Antibody substitutions against a DUF6894 domain-containing protein

The target, a DUF6894 domain-containing protein from Rhizobiaceae (its residues carry no prefix): MPQRYFFHIRKHNHLQLDPEGVELPSHTAALEEAVEAARELLAVKVRNGEVVNGDQFEITDEKGQIIHVLPFRSVLRLKD

The starting antibody Fv and first baseline (heavy chain H:, light chain L:, each numbered sequentially): VH: QVQLQQSGPELEKPGASVKISCKASGYDFTDYGMNWVKQSHGKSLEWIGLINPGDGQTSYNQKFRGKATLTVDKSSSTAYMDLLSLTSEDSAVYFCARDDMDTGLGDYWGSGTPVTVSS VL: DIELTQSPAIMSASPGEKVTMTCSASSSVLYVHWYQQKSGTSPKRWIYDTSKLDSGVPGRFSGSGSGNSYSLTISSVEAEDDATYYCQQETYRPITFGSGTKVEIK

Co-folded model of the target and the binder:
């Protein structure tokens, strides 16, 4: 069943709220959307020469319950 | 030097409550989260919840809602866990474990607080 | 809840042997951590973010995997590796741990 998910961004002690949210069909879809969004945000940070670690999504349902926590760095694919 | 110093062993009767402390030192207490983890004798680890000392936000394992309450005292850099209405099922070792809010749970652990609930 | 199934539950090894243990997740996760716990002590984070060795962890340890399947390998075990190893996921709440693999060194 679709429900609304909120993609809040945590920067240490600061939580940047997502006031609108996005309707998605499942928790798994919300995680997939978060991965994609994190990649987009990291691309901007890299372009601007900014620090790319330290931020994470806190994804909540409509009741404010955290269902996923996704560190932005966890979506990077790096090989030695 | 990061240290998480937990309060000592507890022996309690069924129906009682206990408050376990975890005093943090060697880092800025409000920059990191604090997880609590239960380990029953000879068994795996169970996550109880996480508290962010910076804003007081908590996240609980549903299994422990109503059983455990997480709080912090920023002035003493101490995290607390209250366990309510104790039963023999609550007998375990309870750990606090830091969350660095990036690499996640467990970069530092307390030594554990044994709780024994007499039957 | 995401169930993490570790295999084997118990294994024996002689010094110098290569050992590999596995962690299977009931749904795809983004990464796992591994913890070492010796009898009577607190767990110690050993490998984080699937493959990164935590501070002070010997180079004989390695981690790999993705999605539903993760592993920890010790290239040449030593006596001090006698411990229980747990995998852990935190992509989904609640955070969950595996049942553990006990490694006994002869």
């Amino acid at each position: 069943m679709p429900q609304r998910y909120f993609f809040h961004i945590r920067k240490h002690n600061h939580l940047q709220l997502d006031p609108e949210g996005v309707e998605l069909p499942s928790h798994t879809a919300a995680l997939e959307e978060a991965v994609e969004a994190a990649r987009e945000l990291l691309a901007v940070k890299v372009r601007n020469g900014e620090v790319v670690n330290g931020d994470q999504f806190e994804i909540t349902d409509e009741k404010g319950q955290i269902i996923h926590v996704l560190p932005f760095r966890s979506v990077l694919r790096l090989k030695d | 030097q990061v240290q998480l110093q937990q309060s000592g062993p507890e022996l309690e009767k069924p129906g009682a409550s206990v408050k376990i402390s975890c005093k943090a030192s060697g880092y800025d207490f409000t920059d990191y989260g604090m997880n609590w983890v239960k380990q029953s004798h000879g068994k795996s680890l169970e996550w109880i919840g996480l508290i962010n000392p910076g804003d007081g936000q908590t996240s609980y394992n549903q299994k422990f809602r109503g059983k455990a309450t997480l709080t912090v005292d920023k002035s003493s850099s101490t995290a607390y866990m209250d366990l309510l209405s104790l039963t023999s099922e609550d007998s375990a070792v309870y750990f606090c474990a830091r969350d660095d809010m990036d690499t996640g749970l467990g970069d530092y652990w307390g030594s554990g607080t044994p709780v024994t609930v007499s039957s | 809840d995401i169930e993490l199934t570790q295999s084997p539950a118990i294994m024996s090894a002689s010094p110098g042997e290569k050992v590999t243990m596995t962690c299977s997740a009931s749904s795809s996760v983004l990464y796992v951590h591994w913890y070492q716990q010796k009898s009577g002590t607190s767990p110690k984070r050993w490998i984080y973010d699937t493959s990164k060795l935590d501070s002070g962890v010997p180079g004989r340890f390695s981690g790999s995997g993705s999605g539903n399947s993760y592993s920890l390998t010790i290239s040449s075990v030593e006596a001090e590796d006698d411990a229980t190893y747990y995998c852990q996921q935190e992509t989904y709440r609640p955070i969950t741990f595996g049942s553990g693999t006990k490694v006994e060194i002869k």

All structures here are computed, so every effect on binding is a prediction, not a measurement.

Q: H:D102, in CDR-H3, lies against G54 and forms a salt bridge with R73. Would dropping H:D102Y from the panel mean missing a better binder?

A: No, predicted binding declines. Tyrosine rests on N53 and G54, and R73 loses its salt bridges to both this position and L:D49. The lost charge pairing may contribute, as may the ring's bulk.

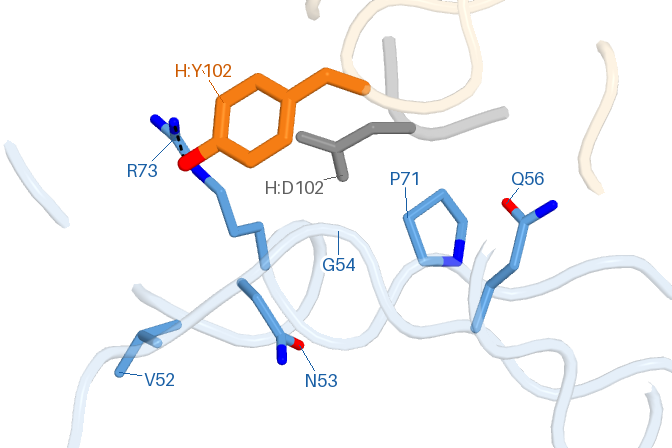
H:D102Y near N53, G54 and R73, with the old side chain gray, the new one orange and target residues blue. Each close-up shows one of several predicted models, with close polar atoms joined by dashes; the text counts only contacts that most of the models share.

Q: L:K52, in CDR-L2, sits near the similarly charged R73. Is L:K52W likely to gain or lose affinity?

A: Likely neither. Tryptophan removes the charge and leans on L78, yet predicted affinity holds, suggesting that any repulsion costs little.

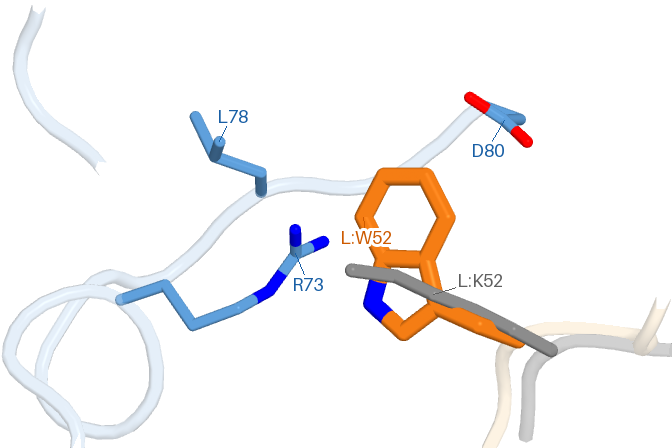
L:K52W near R73, L78 and D80.

Q: H:D102 pairs with R73, while L:T91, in CDR-L3, touches L31 and hydrogen-bonds to H68 through its backbone. Should I prioritize H:D102M + L:T91R?

A: No, predicted binding falls sharply, and no reliable complex emerges. Removing an acid and adding a long, positive side chain could each do harm, but the effects cannot be separated.

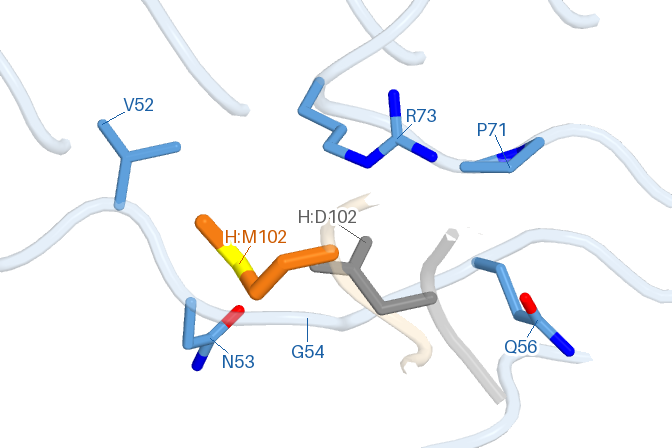
H:D102M near N53, G54 and R73.

Q: The framework residue L:Y48 has no consistent target contact. If I introduce L:Y48F, does binding go down?

A: No, it is predicted to hold steady. Phenylalanine only grazes R73, and the tyrosine hydroxyl seems dispensable. The baseline stays.

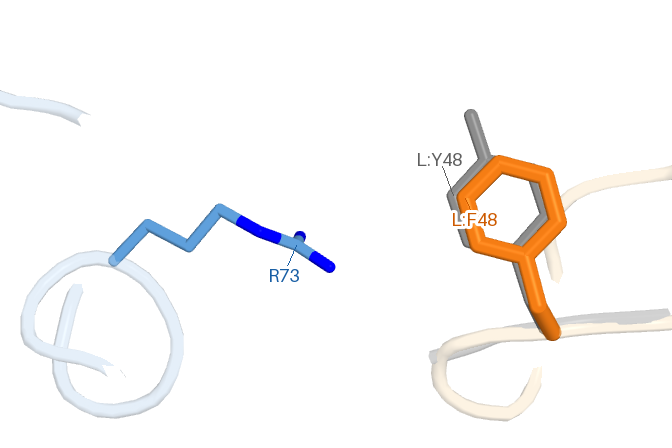
L:Y48F near R73.

Q: L:Y31, in CDR-L1, rests on P71 and S74, and L:T91 meets L31 and H68. I'm tempted to drop L:Y31W + L:T91Y. Would I miss an improvement?

A: No, predicted binding declines steeply, and the antibody has no dependable placement. Both side chains grow, so crowding is plausible, though neither can be singled out.

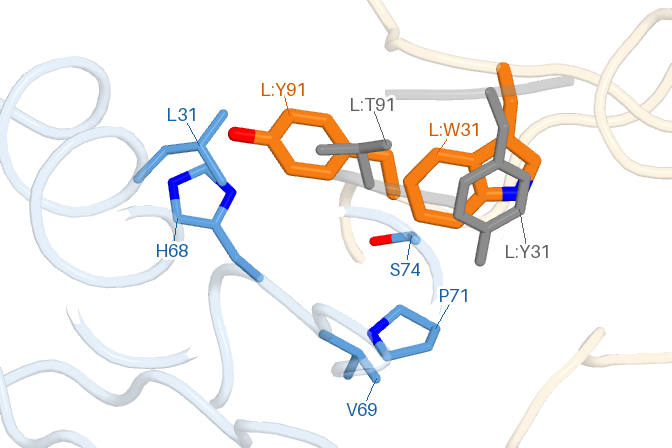
L:Y31W + L:T91Y near L31, H68, P71 and S74.

Q: Returning to L:K52, the positive neighbor of R73, would L:K52L gain or lose affinity?

A: Predicted affinity stays about the same. Leucine just brushes R73. Lysine, tryptophan and leucine all perform alike, so this position probably contributes little.

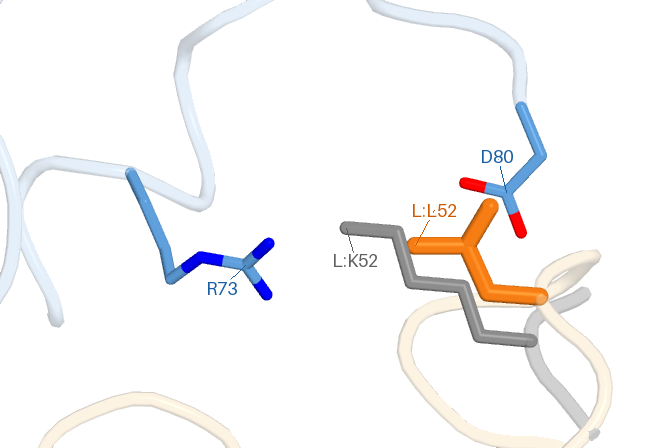
L:K52L near R73 and D80.

Q: H:D55, in CDR-H2, forms a salt bridge with R10. Does H:D55N deserve priority?

A: No, predicted binding falls dramatically, and the binding geometry becomes uncertain. Asparagine keeps roughly the same shape without the charge, so the attraction to R10 probably matters in this setting.

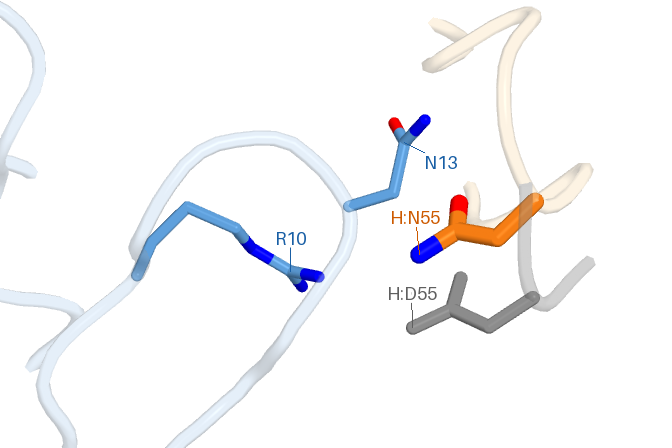
H:D55N near R10 and N13.

Q: The ring of L:Y31 covers P71 and S74. So if I introduce L:Y31S, does binding drop?

A: No, predicted binding holds. Serine makes no lasting contact, and H:D102 loses its salt bridge, while H:M101 gains contact with H12, G54 and Q56. Either these shifts compensate or the ring adds little.

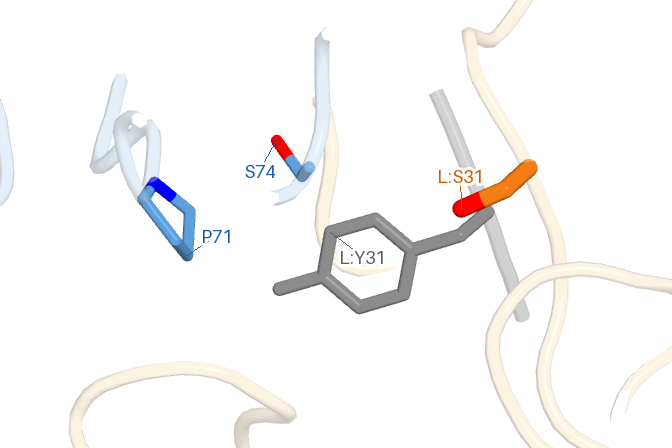
L:Y31S near P71 and S74.

Q: H:D55 pairs with R10, and H:M101, in CDR-H3, presses against the same arginine. Would skipping H:D55Q + H:M101N mean missing a better binder?

A: No, the candidate is predicted to bind about the same. Glutamine skims N13 and L15, while asparagine contacts G54 and Q56 and hydrogen-bonds to the G54 backbone. The R10 salt bridge is therefore not always required. New contacts may offset its loss, or glutamine may fit better than asparagine at H:55.

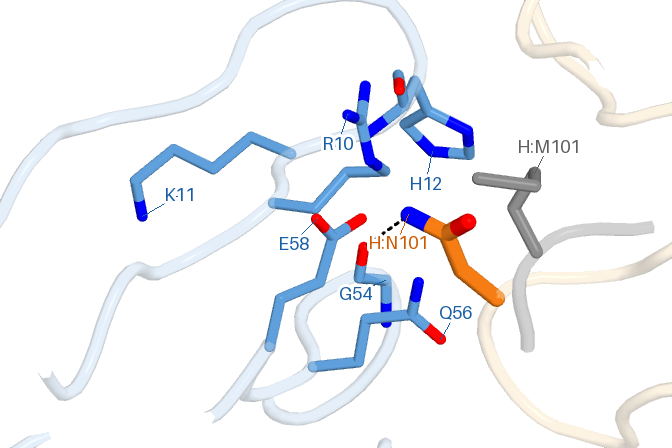
H:M101N near R10, G54 and Q56.

Q: H:Q57, in CDR-H2, hydrogen-bonds to R10, and L:T91 sits against L31 and H68. How is H:Q57F + L:T91R likely to affect affinity?

A: A large loss is predicted, with no trustworthy arrangement of the complex. Phenylalanine cannot keep the side-chain hydrogen bond, and arginine may be too large, but neither is tested alone.

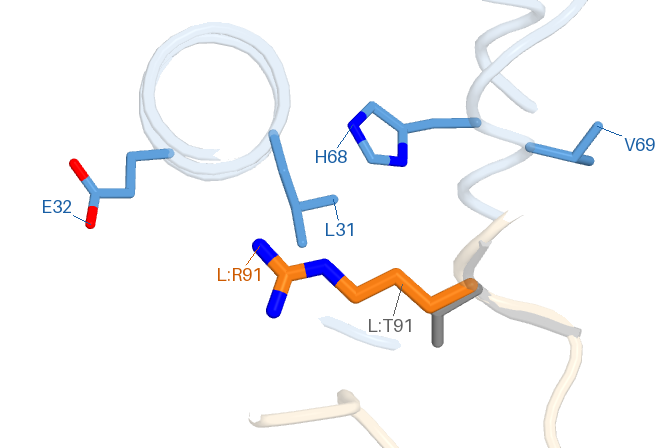
L:T91R overlaid on the baseline's pose, near L31, E32, H68 and V69.

Q: L:R93, in CDR-L3, lies along I66, I67 and V69 and shares a backbone-to-backbone hydrogen bond with I67. Should I prioritize L:R93K?

A: No, predicted binding is far weaker, and the model finds no convincing fit. Charge is preserved, so arginine's longer reach and flat guanidinium group may be what suits this hydrophobic strand edge.

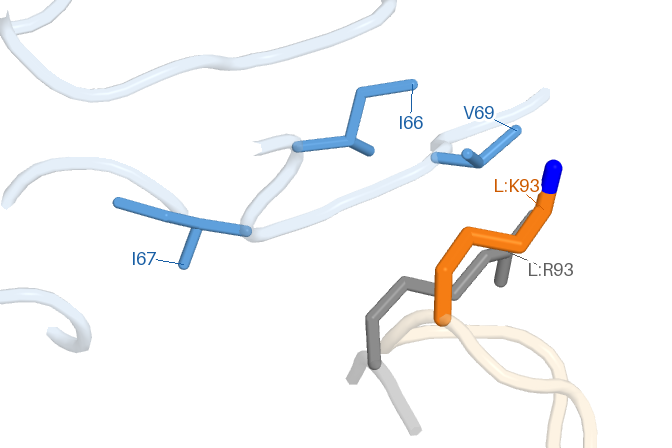
L:R93K near I66, I67 and V69.

Q: L:Y31 touches P71 and S74, and L:K52 neighbors R73. With L:Y31I + L:K52D, does binding go down?

A: Yes, heavily in the prediction, and the placement is unreliable. An acid near R73 sounds attractive, and both positions have tolerated other substitutions. The contacts do not explain this result.

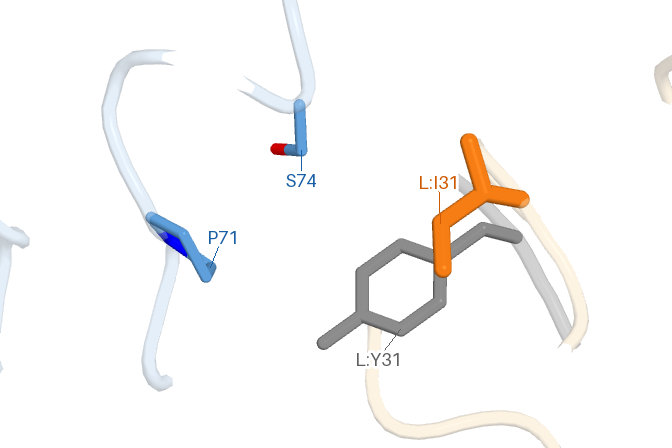
L:Y31I near P71 and S74.

Q: H:Q57 hydrogen-bonds to R10, and L:D49, in CDR-L2, forms a salt bridge with R73. Would dropping H:Q57S + L:D49N mean missing a better binder?

A: Yes, keep it; it is predicted to bind better and becomes the baseline. Serine retains the bond to R10, H:N52 now contacts that arginine, and H:M101 reaches H12 and G54. Asparagine at L:49 makes no stable contact, and H:D102 also loses its bridge to R73. A closer fit around R10 may outweigh those losses, although neither substitution can take sole credit.

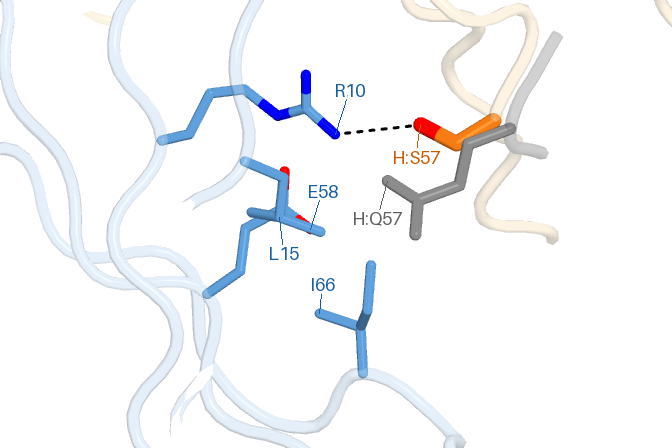
H:Q57S near R10, L15, E58 and I66.

Q: In this baseline, H:N52 of CDR-H2 rests against R10. Is H:N52H likely to gain or lose affinity?

A: It is likely to gain, and it is carried forward. Histidine touches the same residue, so the contacts offer no clear explanation. Its ring may simply cover more of the arginine.

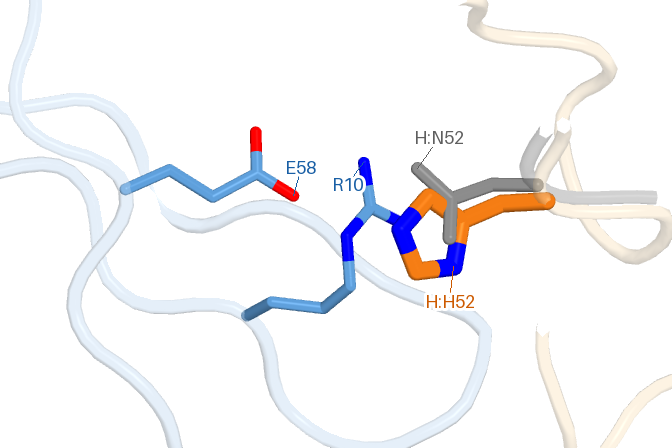
H:N52H near R10 and E58.

Q: H:H52 now lies against R10. Should I prioritize H:H52R?

A: Yes, predicted binding rises, giving a new baseline. Arginine keeps the contact despite placing two positive charges together, and H:T30 regains a backbone hydrogen bond to N13. Arginines can stack, and the nearby acids H:D55 and E58 may soften the repulsion.

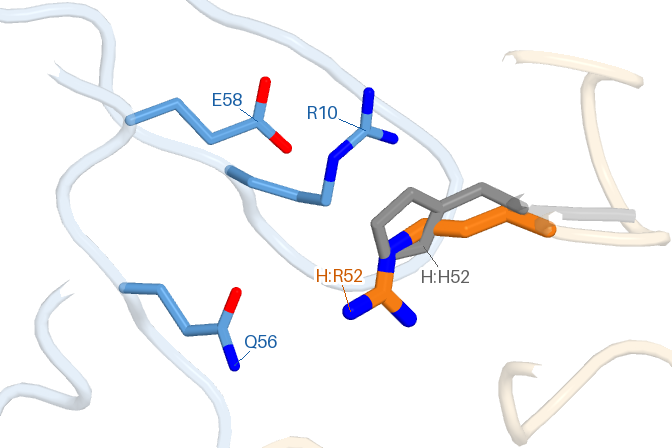
H:H52R near R10, Q56 and E58.

Q: H:M101 now touches R10, H12, G54 and Q56, and L:T91 still meets L31 and H68. If I introduce H:M101S + L:T91R, does binding go down?

A: Yes, predicted binding drops sharply. Serine keeps G54 and a backbone bond to Q56 but loses R10 and H12. Arginine keeps the H68 bond and reaches V69, L70 and S74, but leaves L31. Even with a new salt bridge from H:R52 to E58, the added polar contacts apparently cannot replace the lost packing. The baseline stays.

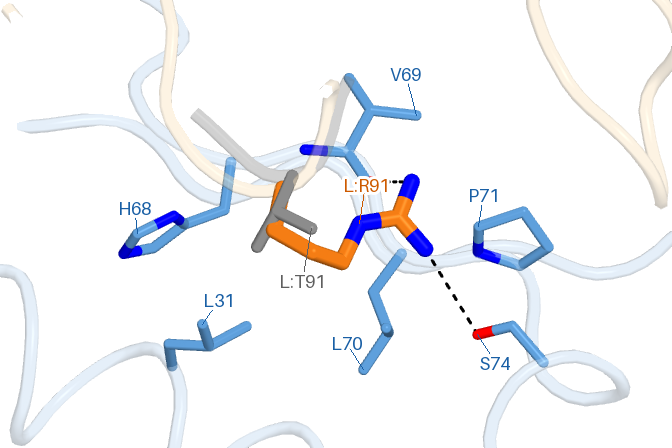
L:T91R near L31, H68, V69, L70 and S74.

The best design carries H:N52R + H:Q57S + L:D49N and is predicted to bind far better than the start: VH: QVQLQQSGPELEKPGASVKISCKASGYDFTDYGMNWVKQSHGKSLEWIGLIRPGDGSTSYNQKFRGKATLTVDKSSSTAYMDLLSLTSEDSAVYFCARDDMDTGLGDYWGSGTPVTVSS VL: DIELTQSPAIMSASPGEKVTMTCSASSSVLYVHWYQQKSGTSPKRWIYNTSKLDSGVPGRFSGSGSGNSYSLTISSVEAEDDATYYCQQETYRPITFGSGTKVEIK

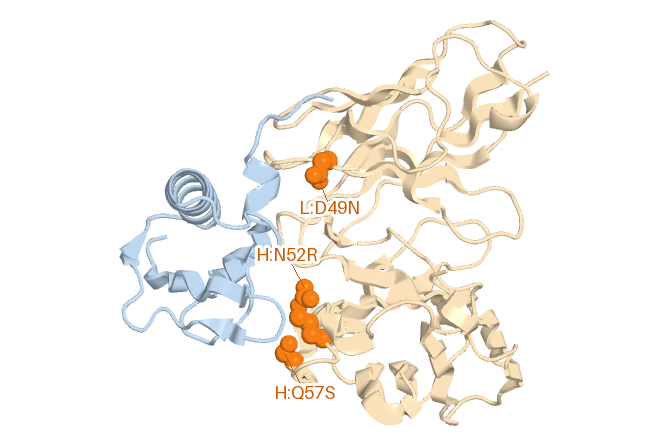
The final complex, with the target pale blue, the antibody pale orange and the changed side chains as orange spheres.

The predictions favor surrounding R10 with a large side chain at H:52, arginine being the best tried, an acid at H:55 and a small hydrogen-bonding residue at H:57. Methionine at H:101 extends this patch to H12, G54 and Q56. Asparagine at H:55 is best avoided.

On the light chain, they favor keeping arginine at L:93, where even lysine fares badly, and compact threonine at L:91. Every candidate that enlarges L:91 is predicted to bind far worse, although each also carries another substitution. L:L30 and L:Y92, never varied, add hydrophobic contact around the target's L31.

Salt bridges to R73 appear optional, but the predictions still prefer aspartate to tyrosine at H:102, beside N53 and G54. The single substitutions tried at L:31, L:48 and L:52 offer no predicted gain.